# Designing a minibinder for the molybdopterin synthase sulfur carrier subunit

The target is the molybdopterin synthase sulfur carrier subunit.

Target sequence: MSGTVNVKILFFAKAREIFGKSVDYLEVETPITHKNLLEIIVNHYSLNQLRNQIILSINQDFLEPGDQILTLKPGDELAVIPPLSGG

Starting binder: SQAERVESVRGRVEFVEENLPKAVGILADSKARLPRIIAAGGPGLPQAVKDTKEMISIAAQILKNAKKLLPRVKAELAEEKAKLAAQ

Modelled complex:
């Protein structure tokens, strides 16, 4: 049985502009694959135009895409890093 | 196989190289926001400045970590390629 944890999400550049805020908190299931985590974030925050161009950071380290299983902890800090402005 | 190992590490190098400019861009964007926040003023200014500086600090750490990661994965690629060549 997986649980949920409350994570902090930081939105930079275009992602911040689309969402309208720099920070939010979200209950996210754990463990979770990187792929599913990205999909949850993209869908929840309507970031579909940036799909496949966003990289995620967890606690200031890049998350490599793939089927990697992540064990998130309460208060973990995710950063949404879109392509450079103007694209 | 060793060839698969080499391709896996090559993919990691490519990932970091492709996305390092994103880290540079989010730091630059984050820094550019501070004078705008100050100019806007208002009743929440001290907290807004503090929050903005925290976002700058986080972006700077992301960039620092990405810069440290790149030479490490490149060195790993060279090592794995040497192992393959020795077969």
């Amino acid at each position: 049985m997986s649980g949920t944890v409350n994570v902090k999400i930081l939105f930079f550049a275009k992602a911040r502009e689309i969402f309208g805020k720099s920070v939010d908190y979200l209950e996210v299931e754990t463990p979770i694959t990187h792929k599913n985590l990205l999909e949850i974030i993209v869908n929840h925050y309507s970031l579909n135009q940036l799909r496949n161009q966003i990289i995620l950071s967890i606690n200031q380290d890049f998350l490599e895409p793939g089927d990697q299983i992540l064990t998130l902890k309460p208060g973990d800090e995710l950063a949404v890093i879109p392509p450079l402005s103007g694209g | 196989s060793q060839a698969e190992r080499v391709e896996s590490v090559r993919g990691r190098v490519e990932f970091v190289e492709e996305n390092l400019p994103k880290a540079v861009g989010i730091l630059a964007d984050s820094k550019a926001r501070l004078p705008r926040i100050i100019a806007a003023g208002g009743p929440g200014l001290p907290q807004a400045v503090k929050d903005t500086k925290e976002m700058i600090s986080i972006a700077a750490q992301i960039l620092k970590n990405a810069k440290k990661l790149l030479p490490r994965v490149k060195a790993e690629l060279a090592e794995e390629k040497a192992k393959l060549a020795a077969q």

All structures and binding outcomes here are computed predictions, and none has been measured.

1. What does R12K do in the binder's first helix? The variant is far inferior by the score. Arg12 lies against the target's Glu64 and forms a salt bridge with it, whereas lysine only grazes target Pro65 and Gln68. The pose shifts, and binder Phe15 leaves target Ile55, Phe62 and Glu64. Since the charge is unchanged, arginine's reach and broad hydrogen-bonding tip probably matter. The starting design remains the incumbent.

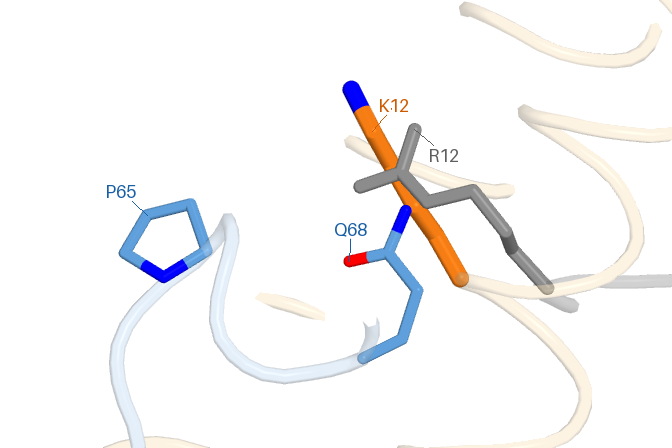
R12K near target Pro65 and Gln68, with the old binder laid onto the new pose; the old side chain is gray, the new one orange and target residues blue. Only one of the repeated predictions is pictured each time, with dashes for its possible hydrogen bonds; the description keeps to bonds found in a majority of the models.

2. How does I62M fare in the second helix? It comes out behind in the prediction and is dropped. Binder Ile62 touches target Gln60, Phe62 and Ile81. Methionine gives up Phe62 and reaches Phe12 and Ser57, while binder Lys22 loses its hydrogen bond to the target's Gln53 backbone and its contacts with Ile81 and Pro83. A compact, branched side chain seems to seat the helices better than a long, flexible one.

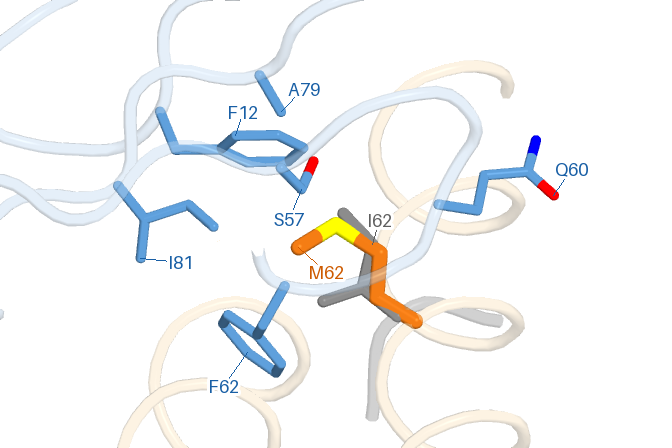
I62M among target Phe12, Ser57, Gln60, Phe62, Ala79 and Ile81.

3. What follows from P21I in the first helix? The calculation strongly disfavors it, so Pro21 stays. Proline and isoleucine alike only brush the target's Leu84, and the contacts do not explain the result. Proline may give the helix a shape that suits this surface.

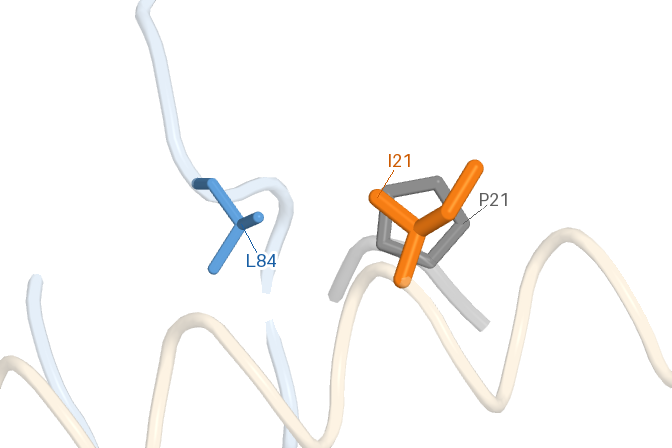
P21I beside target Leu84.

4. What happens with F15L + I58L, one substitution in each helix? The pair is far inferior by the score, and the incumbent stands. Binder Phe15 had covered target Ile55, Phe62, Leu63, Glu64 and Pro65, and Ile58 had rested on target Leu10; the variant cannot be placed reliably at all. Leucine may be too small to replace the ring, but neither substitution is tested alone.

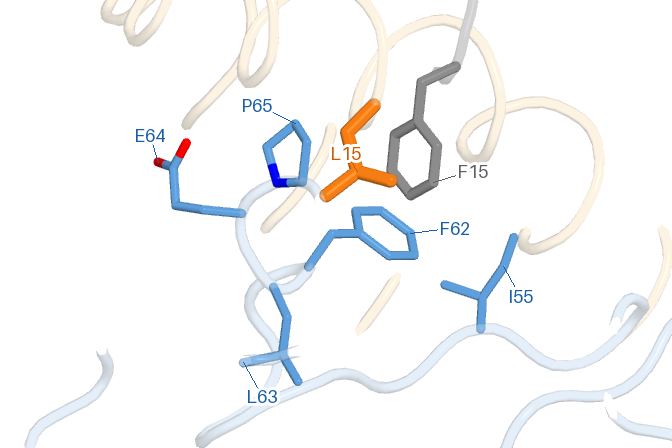
F15L with target Ile55, Phe62, Leu63, Glu64 and Pro65.

5. How does N19L affect the first helix's hold on the target? The variant is predicted to bind more weakly and is set aside. Leucine keeps asparagine's contact with target Ile55 and adds Phe62. Binder Val16 also reaches that ring, and Ile58 meets target Gln60 and Glu77. However, binder Ile62 and Ala66 lose Phe62, and Asn65 loses its hydrogen bond to target Asp61. The new hydrophobic contact apparently comes at the second helix's expense.

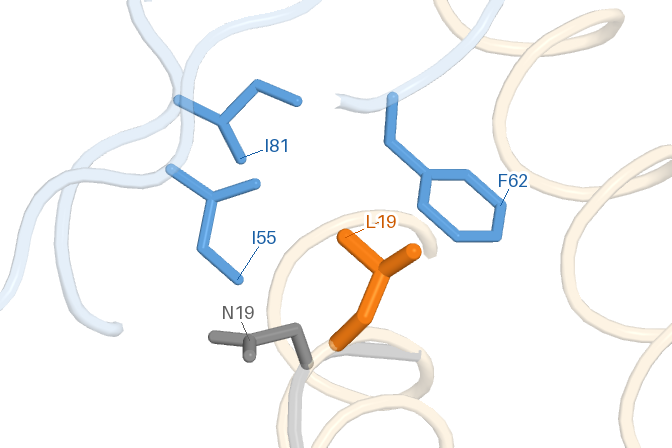
N19L near target Ile55, Phe62 and Ile81.

6. Where does L20F + D29E, both in the first helix, leave the design? It comes out ahead in the prediction and becomes the incumbent. Binder Phe20, like the leucine before it, only skims target Phe62. Glu29 keeps aspartate's contact with target Ala13 and its salt bridge to Arg16, though it also nears the like-charged Glu17. A longer acid might pair more comfortably, or the ring might firm up the binder, but the contacts single out neither.

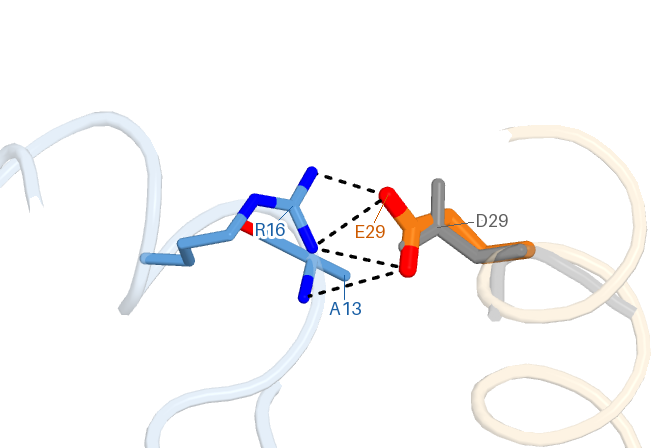
D29E with target Ala13 and Arg16.

7. What is the effect of R33Y + E54V, in the first and second helices respectively? The calculation disfavors the pair by a wide margin, and it is discarded. Binder Arg33 lies against target Arg16 despite their like charges; tyrosine finds no lasting partner. Valine trades Glu54's salt bridge with target Lys8 for contact with Phe12. The pose moves: binder Glu29 reaches target Leu84, Phe15 leaves Ile55 and Glu64, and Lys22 loses its bond to Gln53. The missing salt bridge is a plausible cause, though not an isolated one.

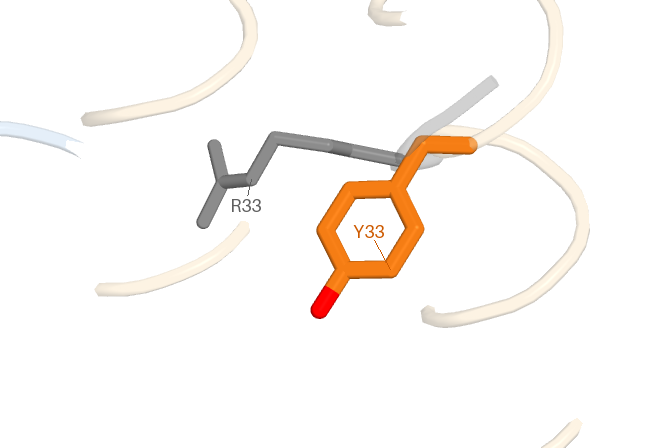
R33Y, with the old binder laid onto the new pose and no target residue close enough to draw.

8. And what of R33F alone? It is inferior by the score, so Arg33 remains. Phenylalanine keeps the contact with target Arg16 and removes the like-charge pairing. Binder Met55 gains target Phe11, but Lys22 slips off Pro82 and Pro83. Relieving an apparent repulsion is not enough here, perhaps because this charged edge prefers a polar neighbor.

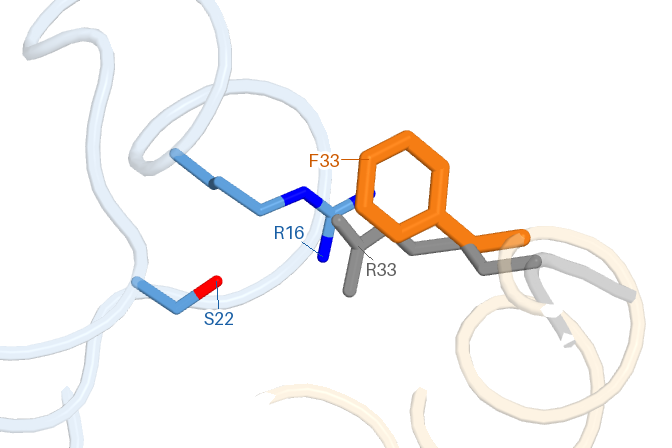
R33F near target Arg16 and Ser22.

9. What does G25I bring to the first helix? Binding is predicted to be much weaker, and glycine is kept. Isoleucine turns a glancing contact with target Leu84 into a full one; binder Ile26 gains target Ala13 and Leu84, and Phe20 settles against Phe62. Yet binder Phe15 loses target Phe62 and Glu64, and Lys22 loses its bond to Gln53. The added bulk probably levers the helix away from more valuable contacts.

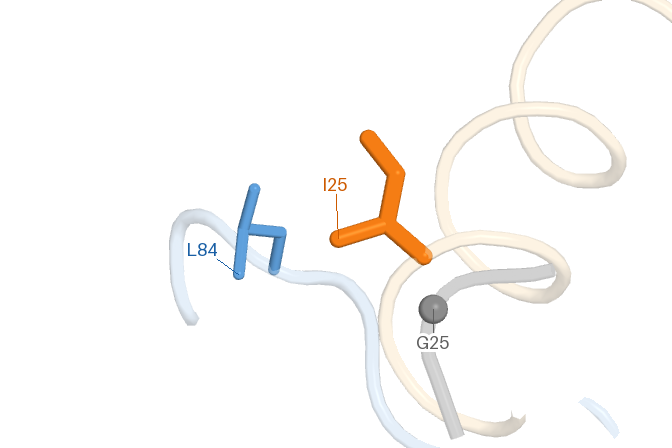
G25I beside target Leu84.

10. How does the calculation treat F15W? It favors the substitution, which joins the incumbent. Binder Trp15 touches the same target residues as Phe15 did in the preceding incumbent: Ile55, Phe62, Glu64 and Pro65. Elsewhere, binder Leu69 gains target Phe62 and Lys22 loses Ile81. The larger ring likely covers this mostly nonpolar patch more fully.

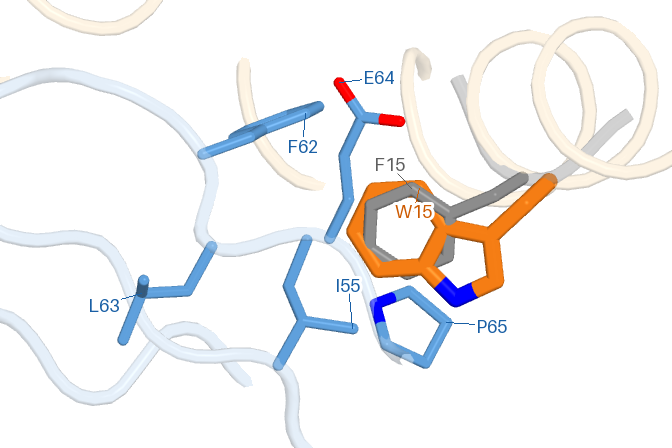
F15W with target Ile55, Phe62, Leu63, Glu64 and Pro65.

11. What comes of S8R + R33F in the first helix? The pair comes out behind in the prediction and is not kept. Neither serine nor arginine at binder position 8 holds a steady target contact, and Phe33 again replaces arginine against target Arg16. The result agrees with round 8, with no sign that Arg8 compensates.

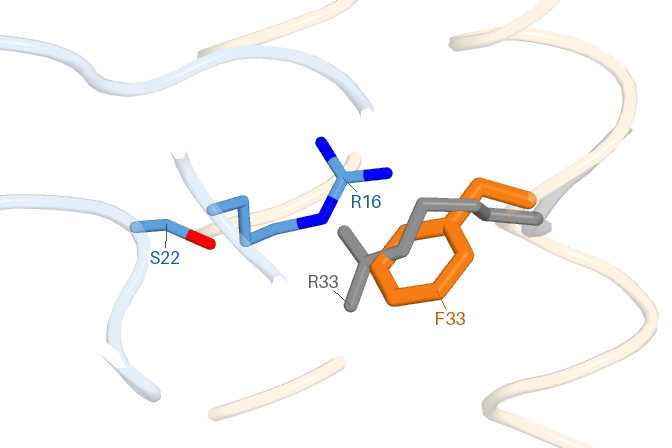
R33F with target Arg16 and Ser22.

12. What about V16I + P43E, in the first helix and the connecting loop? The prediction is about level, and the incumbent stays. Binder Val16 has no steady target contact, and isoleucine only just reaches target Glu64. Position 43 has none as either proline or glutamate. Both substitutions seem too peripheral to matter much.

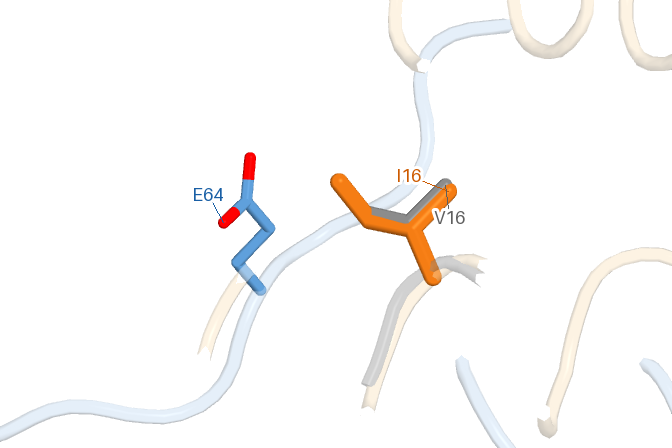
V16I near target Glu64.

13. How does N65Y fare in the second helix? It is far inferior by the score and is dropped. Binder Asn65 hydrogen-bonds to the target's Gln60 backbone and to Asp61; with tyrosine, no dependable pose emerges. A long aromatic side chain presumably cannot reproduce the small amide's close polar fit.

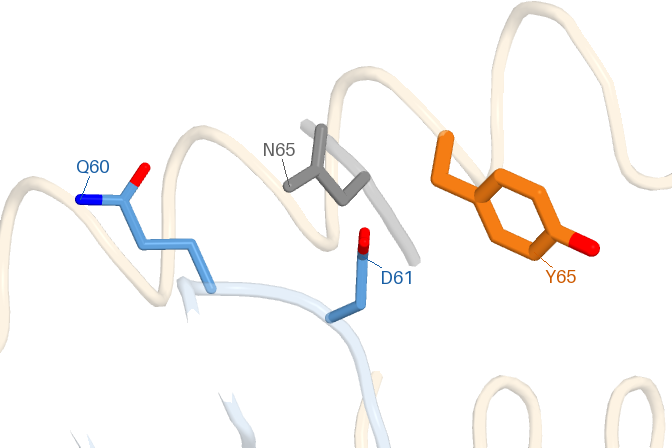
N65Y near target Gln60 and Asp61, with the variant laid onto the earlier design's pose.

14. What does A66Y do one position along? The variant falls far behind in the prediction, leaving Ala66 in place. Alanine and tyrosine both rest against target Phe62, so the contacts offer no explanation. There may simply be too little room for another ring.

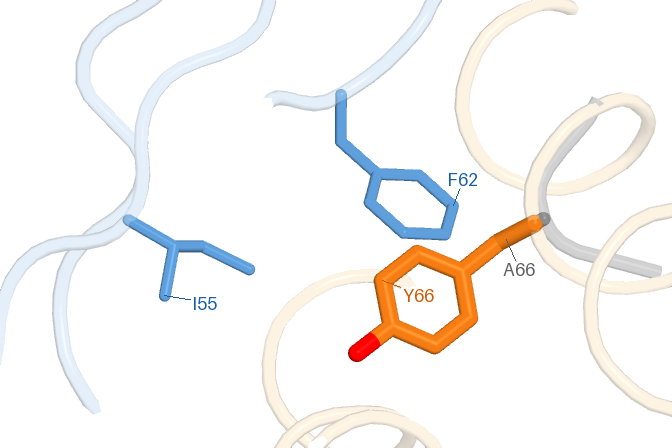
A66Y beside target Ile55 and Phe62.

15. What is the result of K22L + I58K, one in each helix? The calculation shows no real preference, and the incumbent is retained. Binder Leu22 gives up lysine's bond to the target's Gln53 backbone and its Pro82 contact, keeps Ile55 and Pro83, and adds Ile81 and Leu84. Lys58 preserves isoleucine's contact with target Leu10 and forms a salt bridge with Glu77, though binder Glu54 now also lies near that acid. Binder Ile62 gains target Phe12, and Asn65 rests against Gln60. Gains and losses may cancel.

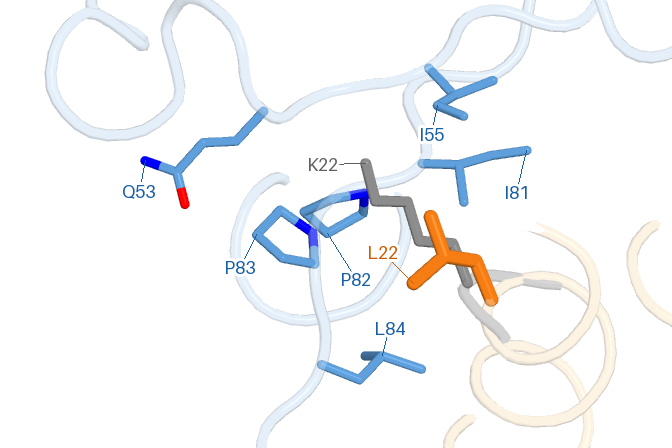
K22L among target Gln53, Ile55, Ile81, Pro82, Pro83 and Leu84.

16. How does R33E + I58K compare? It is roughly even by the score, so neither substitution is adopted. Binder Glu33 replaces the like-charge pairing with a salt bridge to target Arg16. Lys58 again touches target Leu10 and pairs with Glu77, and binder Ile62 and Asn65 gain the same contacts as in round 15. These salt bridges may add little because exposed charges already interact well with water.

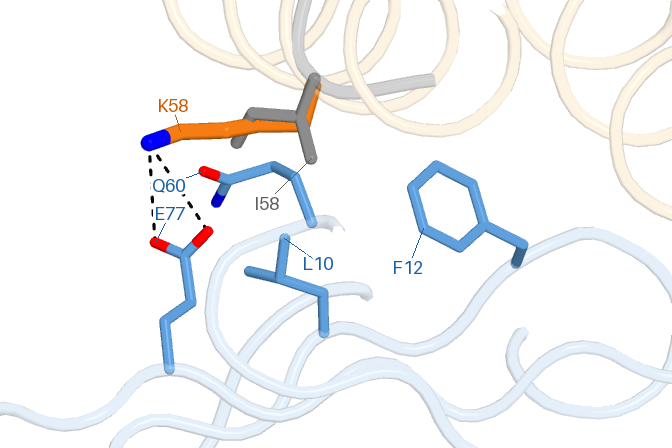
I58K with target Leu10, Phe12, Gln60 and Glu77.

The best design is the incumbent from round 10, carrying F15W + L20F + D29E. It is far superior to the start by the score, and its interface is predicted with confidence.

Final binder: SQAERVESVRGRVEWVEENFPKAVGILAESKARLPRIIAAGGPGLPQAVKDTKEMISIAAQILKNAKKLLPRVKAELAEEKAKLAAQ

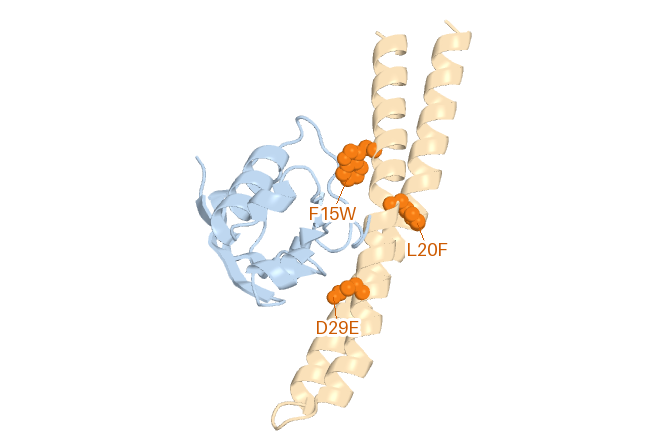
The final complex, with the target pale blue, the binder pale orange and side chains that differ from the start as orange spheres.

The predictions favor a binder that covers the target's nonpolar strand surface. That means a large aromatic at binder position 15, with tryptophan preferred to phenylalanine, over target Ile55, Phe62 and Pro65. It also means branched Ile62 against target Phe62 and Ile81. Binder Ala23, Ile26, Met55 and Ala59 fill out this surface, though they are never varied.

Around it, the predictions favor well-fitted polar groups: binder Arg12 for target Glu64, Asn65 for Gln60 and Asp61, Asn19 rather than leucine beside Ile55, and probably Glu54 for Lys8. Glu29, facing target Arg16, is favored together with Phe20. Binder positions 22 and 58 appear more tolerant, at least in the combinations tried.

The calculations argue against bulk at binder Gly25, Asn65 and Ala66, isoleucine in place of Pro21, and aromatics at position 33. Extra contacts or salt bridges alone do not ensure tighter predicted binding, particularly when established contacts are lost in exchange.